The target is a bacterial imidazolonepropionase.

Target sequence: MAERGGGIRSTVRKTRAASEEELLTQTKKHASWFLKGGTTTVEAKSGYGLTMDDELKILRVIRRLNKETPVEFVPTFLGAHAIPDEFRNAPEQYVALVIHKMLPRVVEEQLAESCDVFCERGYFDITESEKVLRAAQEYGLRLRMHVDQLTNSGGAFLAARLRAATADHLEQVNAAEIAALAETGVQPVLLPGSVYSLGKTRYPPAREMIEAGLAVVLATDFNPGSSPTPSMPMILSLAATQMKMTPAECVTAATINAAYSLNRGDKIGSLESGKLANFALYDCADYREIAYYFGVLQTHSVYVRGEQIL

Starting binder sequence: MRILVISINKYLELEMKKGDPESIDKVAEKIEKFLGGFLSKEELKKILKSVDDDDDDDIVIIILAN

Computed backbone of the complex, before any changes:
Amino acid sequence: MAERGGGIRSTVRKTRAASEEELLTQTKKHASWFLKGGTTTVEAKSGYGLTMDDELKILRVIRRLNKETPVEFVPTFLGAHAIPDEFRNAPEQYVALVIHKMLPRVVEEQLAESCDVFCERGYFDITESEKVLRAAQEYGLRLRMHVDQLTNSGGAFLAARLRAATADHLEQVNAAEIAALAETGVQPVLLPGSVYSLGKTRYPPAREMIEAGLAVVLATDFNPGSSPTPSMPMILSLAATQMKMTPAECVTAATINAAYSLNRGDKIGSLESGKLANFALYDCADYREIAYYFGVLQTHSVYVRGEQIL
Amino acid sequence: MRILVISINKYLELEMKKGDPESIDKVAEKIEKFLGGFLSKEELKKILKSVDDDDDDDIVIIILAN
């Protein structure tokens, strides 16, 4: 079992045991941490329930967060995160549960904008991943994939073939896959916090991606098992040092590119007339200091829709 | 104090004199024009006044999403 798999199971047990109110309280605290780092919009994924009721519980908490915090949460359904223990000997039955029971309810209740799958050796293979994603596509959901994190399983080729909105991780991606993502307009979402936190040494090849014309996104991948940071400034530090992204590329990846990856590029992600006034002020002499001084929060104040929140 | 404003592929760097309403007014006007009215001059003056009231020497304005 990969390190990520072990963390998923522990978090599933805790999530199933928690009430909706307990989850909401905890995640409101996390929303405040995102704001302290200057983040105003967050993609939030399910995938820690792995039953019908518990996946819906997570997504309903995300919906309430949007009403009860100044942070905008963009919901993604990730029922295909792992095979839960009760389906260990019948993984195809879990895939059927995701496709035929969970997805229709998620769509009916308008609980997610996207569907994601963890396409990795020991989790969901190419065939299973394609089944889940094509079903989600028929319901009109945008497609995302966790791919090529631990092994090169060909998942990025699947993301390109399906014209997914994003392909997340990509630590093990190869040059042919990068070219395929570039030709089809899939945005790579790079998650260096997970590489760092798991003590791994292979980071996604950001230079090759940028040189191929890919609109690279950076994200925290915040979770207690494999990326326990809500700090985008920390992610920028990792990207600049471990993936050789320039400070300008890091800021772009965390702002306008990220906004487009969430289908929000016309509303947020830059300081342009007609967009929402979502921005932060930093106490520093030069924007390059945000990535340079790692482990330091330089955030002075944060504005959402023109109102000072922090 | 230096004010650095960063938006897609461009930036503006300005000097603002602390405790000087005329300096705040001029900086707000320049930022307003640079951002094409993303924030009004009056909104910018409010922000800059808040910054001026702190002991900080330098401020960078950036959007961080995600």

All structures here are computer models, and every effect on binding is predicted from them rather than measured.

## Round 1

The binder edits F38D, D58I, A65Y and N66I together underperform the starting design by a wide margin in silico. No reliable binding arrangement emerges, so only the original contacts offer clues. Binder F38 rests against target L271, F279 and the loop between them, a partly hydrophobic surface that probably suits a small, charged aspartate poorly. Binder D58, A65 and N66 form backbone hydrogen bonds with target C284, A254 and T41, respectively, which bulkier side chains could disturb. No single edit can be blamed, and the starting design remains the reference.

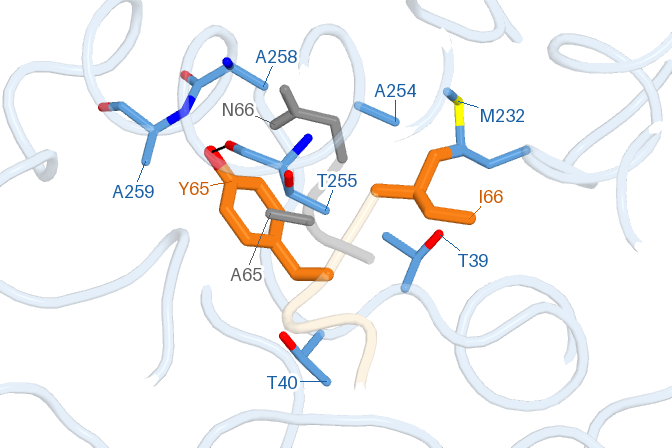
Binder edits N66I and A65Y near target T40, M232, A254 and A258, with old side chains in gray, new ones in orange and target residues in blue. In every panel, a dashed line is a polar contact in that particular model; the discussion ignores those that don't recur across predictions.

## Round 2

I6Y is expected to enhance affinity greatly. In the binder's first strand, I6 touches target Y287; tyrosine keeps that contact and also reaches target V251. Binder I62 additionally meets target I290. The larger aromatic side chain likely covers this hydrophobic, helical patch more fully than isoleucine does. The variant becomes the reference.

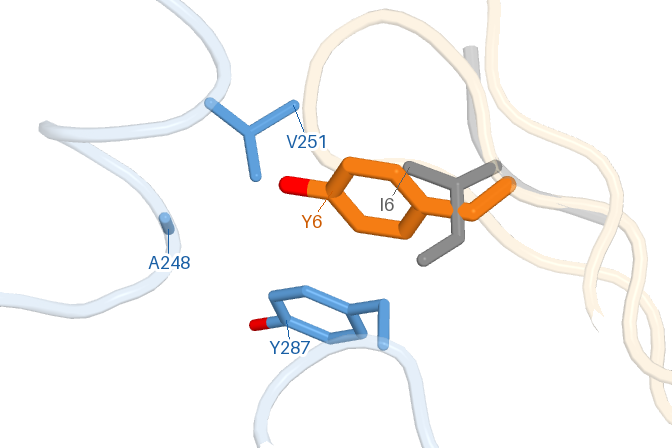
Binder edit I6Y with target A248, V251 and Y287.

## Round 3

With S50D and I63L, the binder underperforms the reference in silico. Position 50, in its second helix, only grazes target Q308 as either serine or aspartate. In the third strand, I63 lies against target G269, S270, L271, N278 and F279, whereas leucine retains F279 and turns to L281. Binder A65 picks up G269, but the preceding loop loses some contacts while gaining others. Leucine's different branching may unsettle the strand, although an effect of the added charge cannot be excluded. Neither edit is kept.

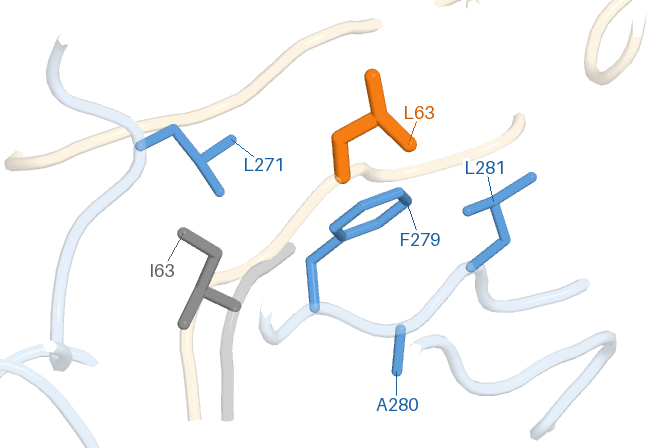
Binder edit I63L near target L271, F279 and L281, with the old binder superposed on the new pose.

## Round 4

D56E and I61K are expected to reduce affinity. Binder loop residue D56 hydrogen-bonds to target H300 while sitting near the negatively charged target D283; glutamate loses the bond but keeps the like-charge pairing. Binder I61 covers target F279 and L281, and lysine leaves both for H300 as the pose shifts. Either the lost hydrogen bond or the lost hydrophobic contact could explain the decline. The reference is unchanged.

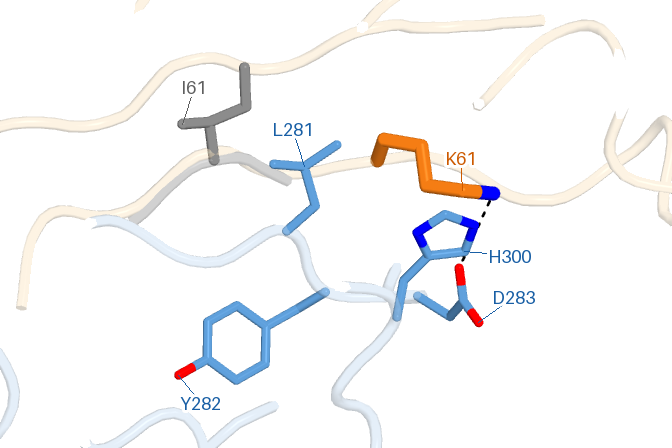
Binder edit I61K near target L281, D283 and H300, with the old binder superposed on the new pose.

## Round 5

Combining I8G, F38R, I63V and N66S is expected to reduce affinity sharply, and the model cannot place the variant reliably. Glycine removes the binder side chain that touches target S270 and E272. Arginine puts a charge where binder F38 meets target L271 and F279, valine shortens the neighboring contact from binder I63, and serine shrinks the terminal residue that rests on target M232. The combined loss of nonpolar surface is a plausible cause. All these edits are dropped.

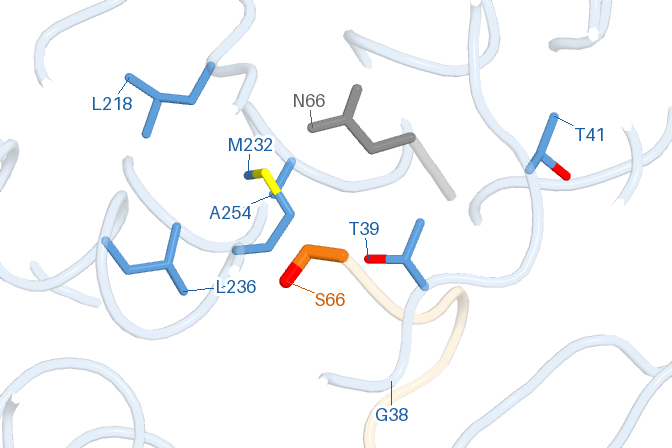
Binder edit N66S near target T41, L218 and M232, with the variant superposed on the earlier design's pose.

## Round 6

V60D leaves predicted affinity about the same. Binder V60, in the loop before the third strand, pairs its backbone with target Y282 and touches C284, D286 and Y287. In a shifted pose, aspartate pairs with target C284 and rests against A285, while binder I62 takes over the bond to Y282. The strand seems to slide along the target, with gains roughly offsetting losses. The edit is not adopted.

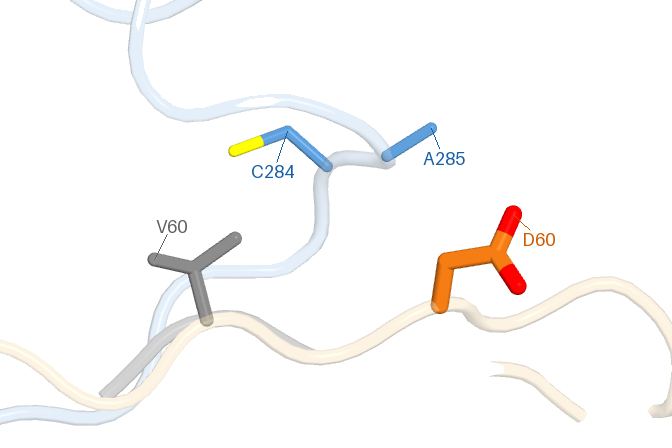
Binder edit V60D beside target C284 and A285, with the old binder superposed on the new pose.

## Round 7

S7N performs on a par with the reference in silico. Both serine and asparagine at this first-strand position touch target L271 and hydrogen-bond to its backbone, so either small polar side chain appears adequate. Some contacts elsewhere disappear, including the bond from binder G36 to target S273, without evident cost. The reference retains serine.

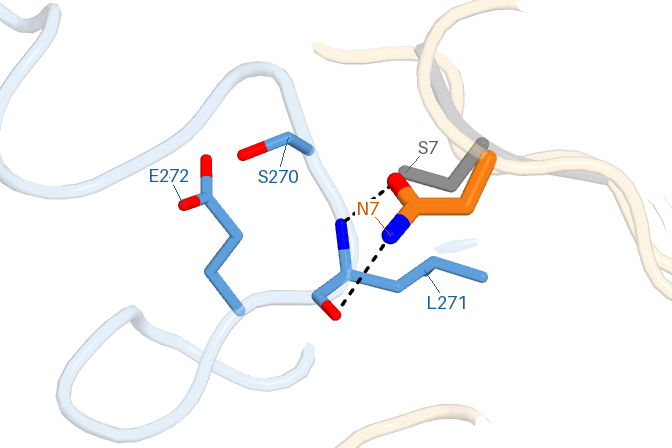
Binder edit S7N with target S270, L271 and E272.

## Round 8

S7A underperforms in silico. Alanine has no side-chain group that can hydrogen-bond to the backbone of target L271, and it makes only glancing contact there. Binder R2 also loses its bond to target A285, and binder I62 leaves target I290. Since asparagine preserves both the L271 bond and the predicted affinity, that bond probably helps anchor the strand. Alanine is rejected.

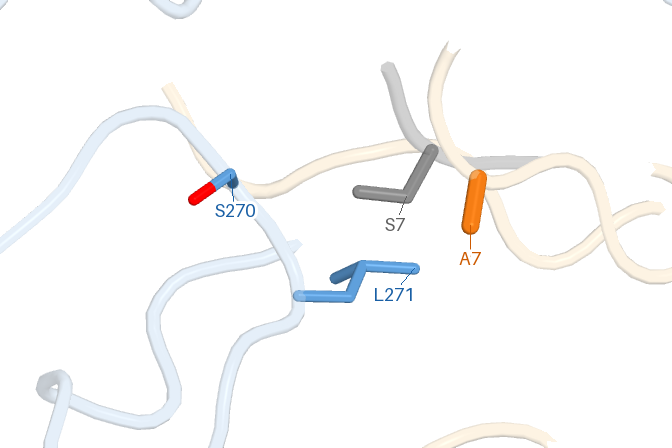
Binder edit S7A with target S270 and L271.

## Round 9

A large drop in affinity is predicted for R2L, V5Y, I8L and F38W together. The variant has no dependable modelled pose. Leucine cannot reproduce the hydrogen bond from binder R2 to the backbone of target A285. Binder V5 and F38 both lie by target L271, so enlarging them may crowd that surface, while I8L reshapes the contact with target S270 and E272. These effects cannot be separated, and the reference stands.

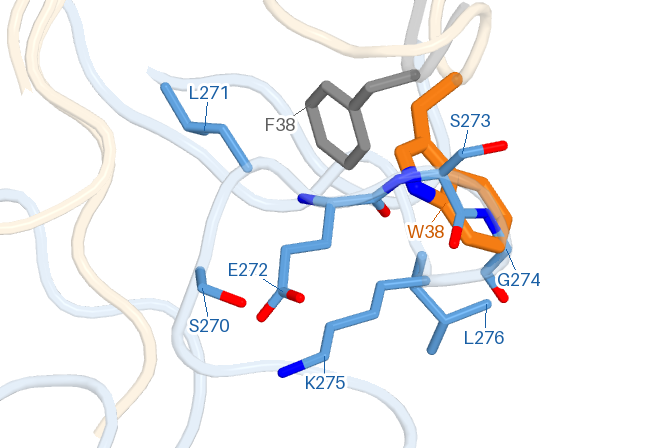
Binder edit F38W near target L271, E272, K275 and L276, with the variant superposed on the earlier design's pose.

## Round 10

The variant carrying Y6A, S50I, I61R and N66F underperforms severely in silico, with no credible placement on the target. Alanine removes the binder ring that covers target V251 and Y287, a likely liability given round 2. Arginine brings charge to the position facing target F279 and L281. Phenylalanine replaces a terminal asparagine that hydrogen-bonds to the backbone of target L218, whereas S50I alters only a marginal contact with target Q308. None is carried forward.

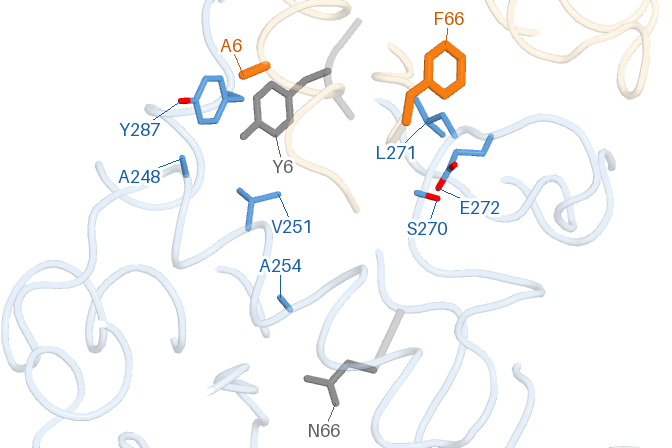
Binder edits N66F and Y6A near target V251, A254, L271 and Y287, with the variant superposed on the earlier design's pose.

## Round 11

N9D, L35M, I61L and I62L are jointly expected to reduce affinity. Binder position 9 remains peripheral, and methionine at 35 preserves the contact with target L271. The third strand changes more. Binder L61 only brushes the target, leaving F279 and L281 to L62, which gives up isoleucine's contacts with target V251, Y282 and I290 and its backbone bond to A280. Leucine favors strand geometry less than β-branched isoleucine does, which may contribute. The edits are discarded.

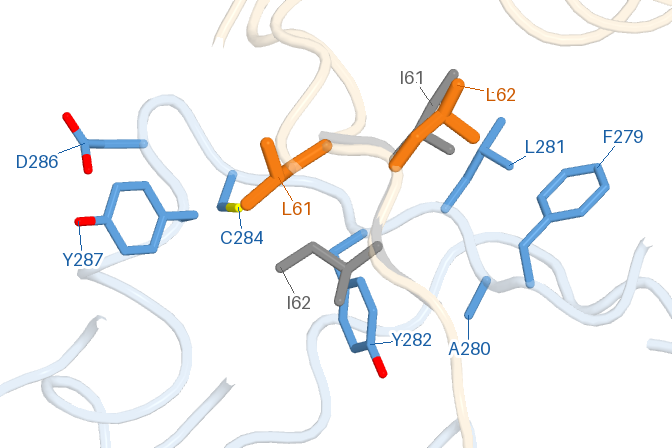
Binder edits I62L and I61L with target F279, A280, L281, Y282 and Y287.

## Round 12

Together, L4Q, Y11E, I62T and N66T outperform the reference in silico. Binder L4 scarcely reaches the target, but glutamine hydrogen-bonds to target D286 and the backbone of Y287. Binder Y11 has no persistent contact, whereas glutamate forms a salt bridge with target R288, despite lying near the acidic D286.

The pose also shifts. Binder T62 pairs with target Y282 instead of A280, hydrogen-bonds to the backbone of C284 and touches Y287. Binder T66 leaves target T41, L218 and M232, bonding instead to T40 and the backbone of N278 and F279. Threonine combines a strand-friendly shape with a hydroxyl, which may stabilize this register, though no edit is tested alone. The whole set enters the reference.

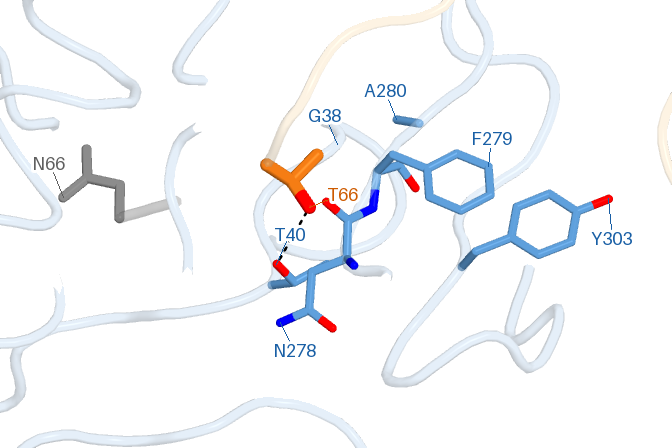
Binder edit N66T near target T40, N278, F279 and A280, with the old binder superposed on the new pose.

## Round 13

On this background, V60D is expected to enhance affinity. Binder V60 already pairs with target C284, and aspartate keeps that backbone bond and the contact with A285. Binder I61 and T62 gain backbone bonds to C284, although binder D56 again approaches the like-charged target D283. The edit was neutral in round 6, where it came with a change of register; here it may reinforce a register already in place. No specific bond from the carboxylate explains the gain. D60 is retained.

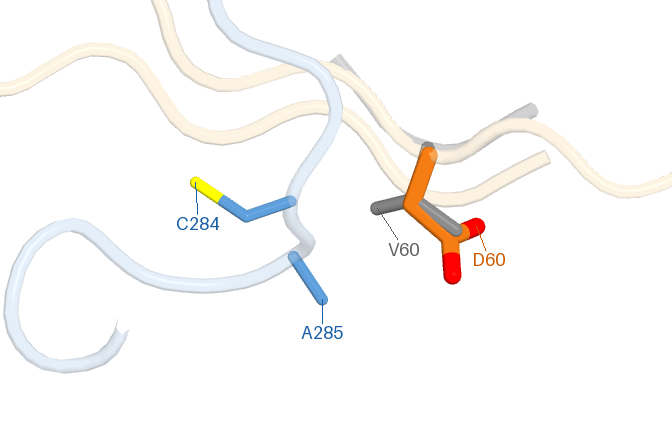
Binder edit V60D with target C284 and A285.

## Round 14

The pair S7N and L64I outperforms the reference in silico. Binder N7 preserves the hydrogen bond to the backbone of target L271. In the third strand, I64 keeps leucine's backbone bond to target A280 and its contact with Y282. It loses target Y287, which binder E11 now touches, and binder G36 loses its bond to target S273. These contacts do not clearly explain the improvement. Isoleucine's strand preference may help, but the earlier neutral result for S7N came from another background, so credit remains shared. Both edits are kept.

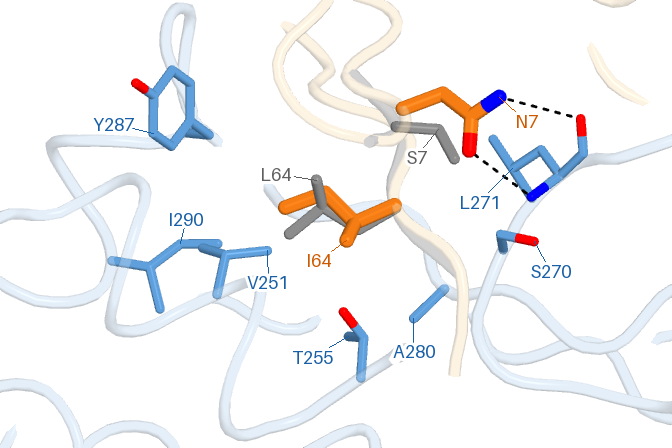
Binder edits L64I and S7N near target S270, L271, A280 and Y287.

## Round 15

Higher affinity is predicted for I8L, S50K, D57P and I59L in combination. Binder L8 retains target S270 and E272 and adds a hydrophobic contact with I256, so its presence in round 9 did not rule it out. The long side chain of binder K50 hydrogen-bonds to target Q308, which serine hardly reached. Binder position 57 has no lasting contact before or after, though proline may stiffen the acidic loop and removes one of its charges. Binder L59 touches target D283 and H300 as isoleucine did. The set is adopted, with individual contributions unresolved.

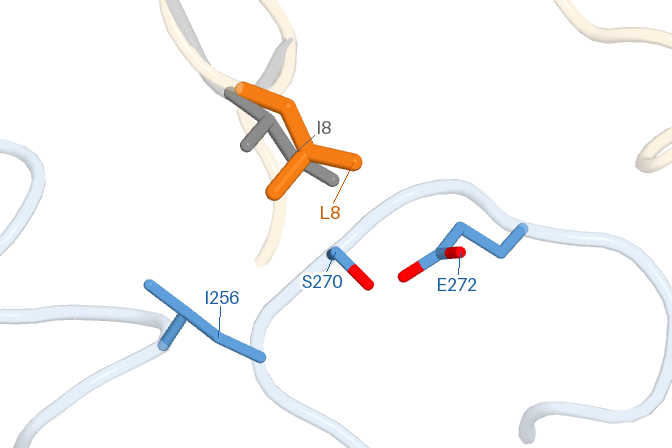
Binder edit I8L with target I256, S270 and E272.

## Final design and target preferences

The round 15 variant is the best overall and far outperforms the starting design in silico, with a confidently modelled interface.

Final binder sequence: MRIQVYNLNKELELEMKKGDPESIDKVAEKIEKFLGGFLSKEELKKILKKVDDDDDPDLDITIIAT

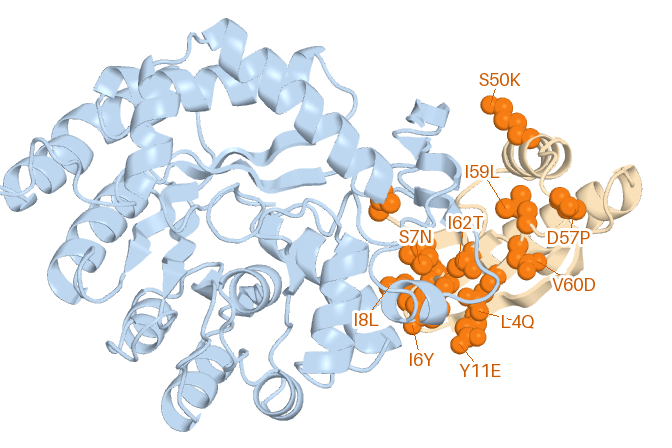
The final complex, with the target in pale blue, the binder in pale orange and side chains that differ from the start as orange spheres.

The predictions favor a binder whose residues 60–66 run along target N278–C284 through backbone hydrogen bonds. β-branched side chains appear to suit this strand: isoleucine at 61, 63 and 64 beside target L281 and Y282, and threonine at 62 and 66 for additional hydrogen bonds. Aspartate at 60 helps once this register is established.

The best-isolated preferences are tyrosine at binder position 6, against target V251 and Y287, and serine or asparagine at 7, bonding to the backbone of target L271. Binder L8, L35, F38, L39 and I47 supply nonpolar contacts around target I256, L271, F279 and Y303. At the edges, binder Q4, E11 and K50 provide polar partners for target D286, R288 and Q308, respectively, though each was tested only in combination.

The predictions disfavor removing the side-chain hydrogen bond at binder position 7. With less certainty, because these edits came in groups, they also argue against replacing F38, shrinking Y6, placing a positive charge at 61 or using leucine at 61–63.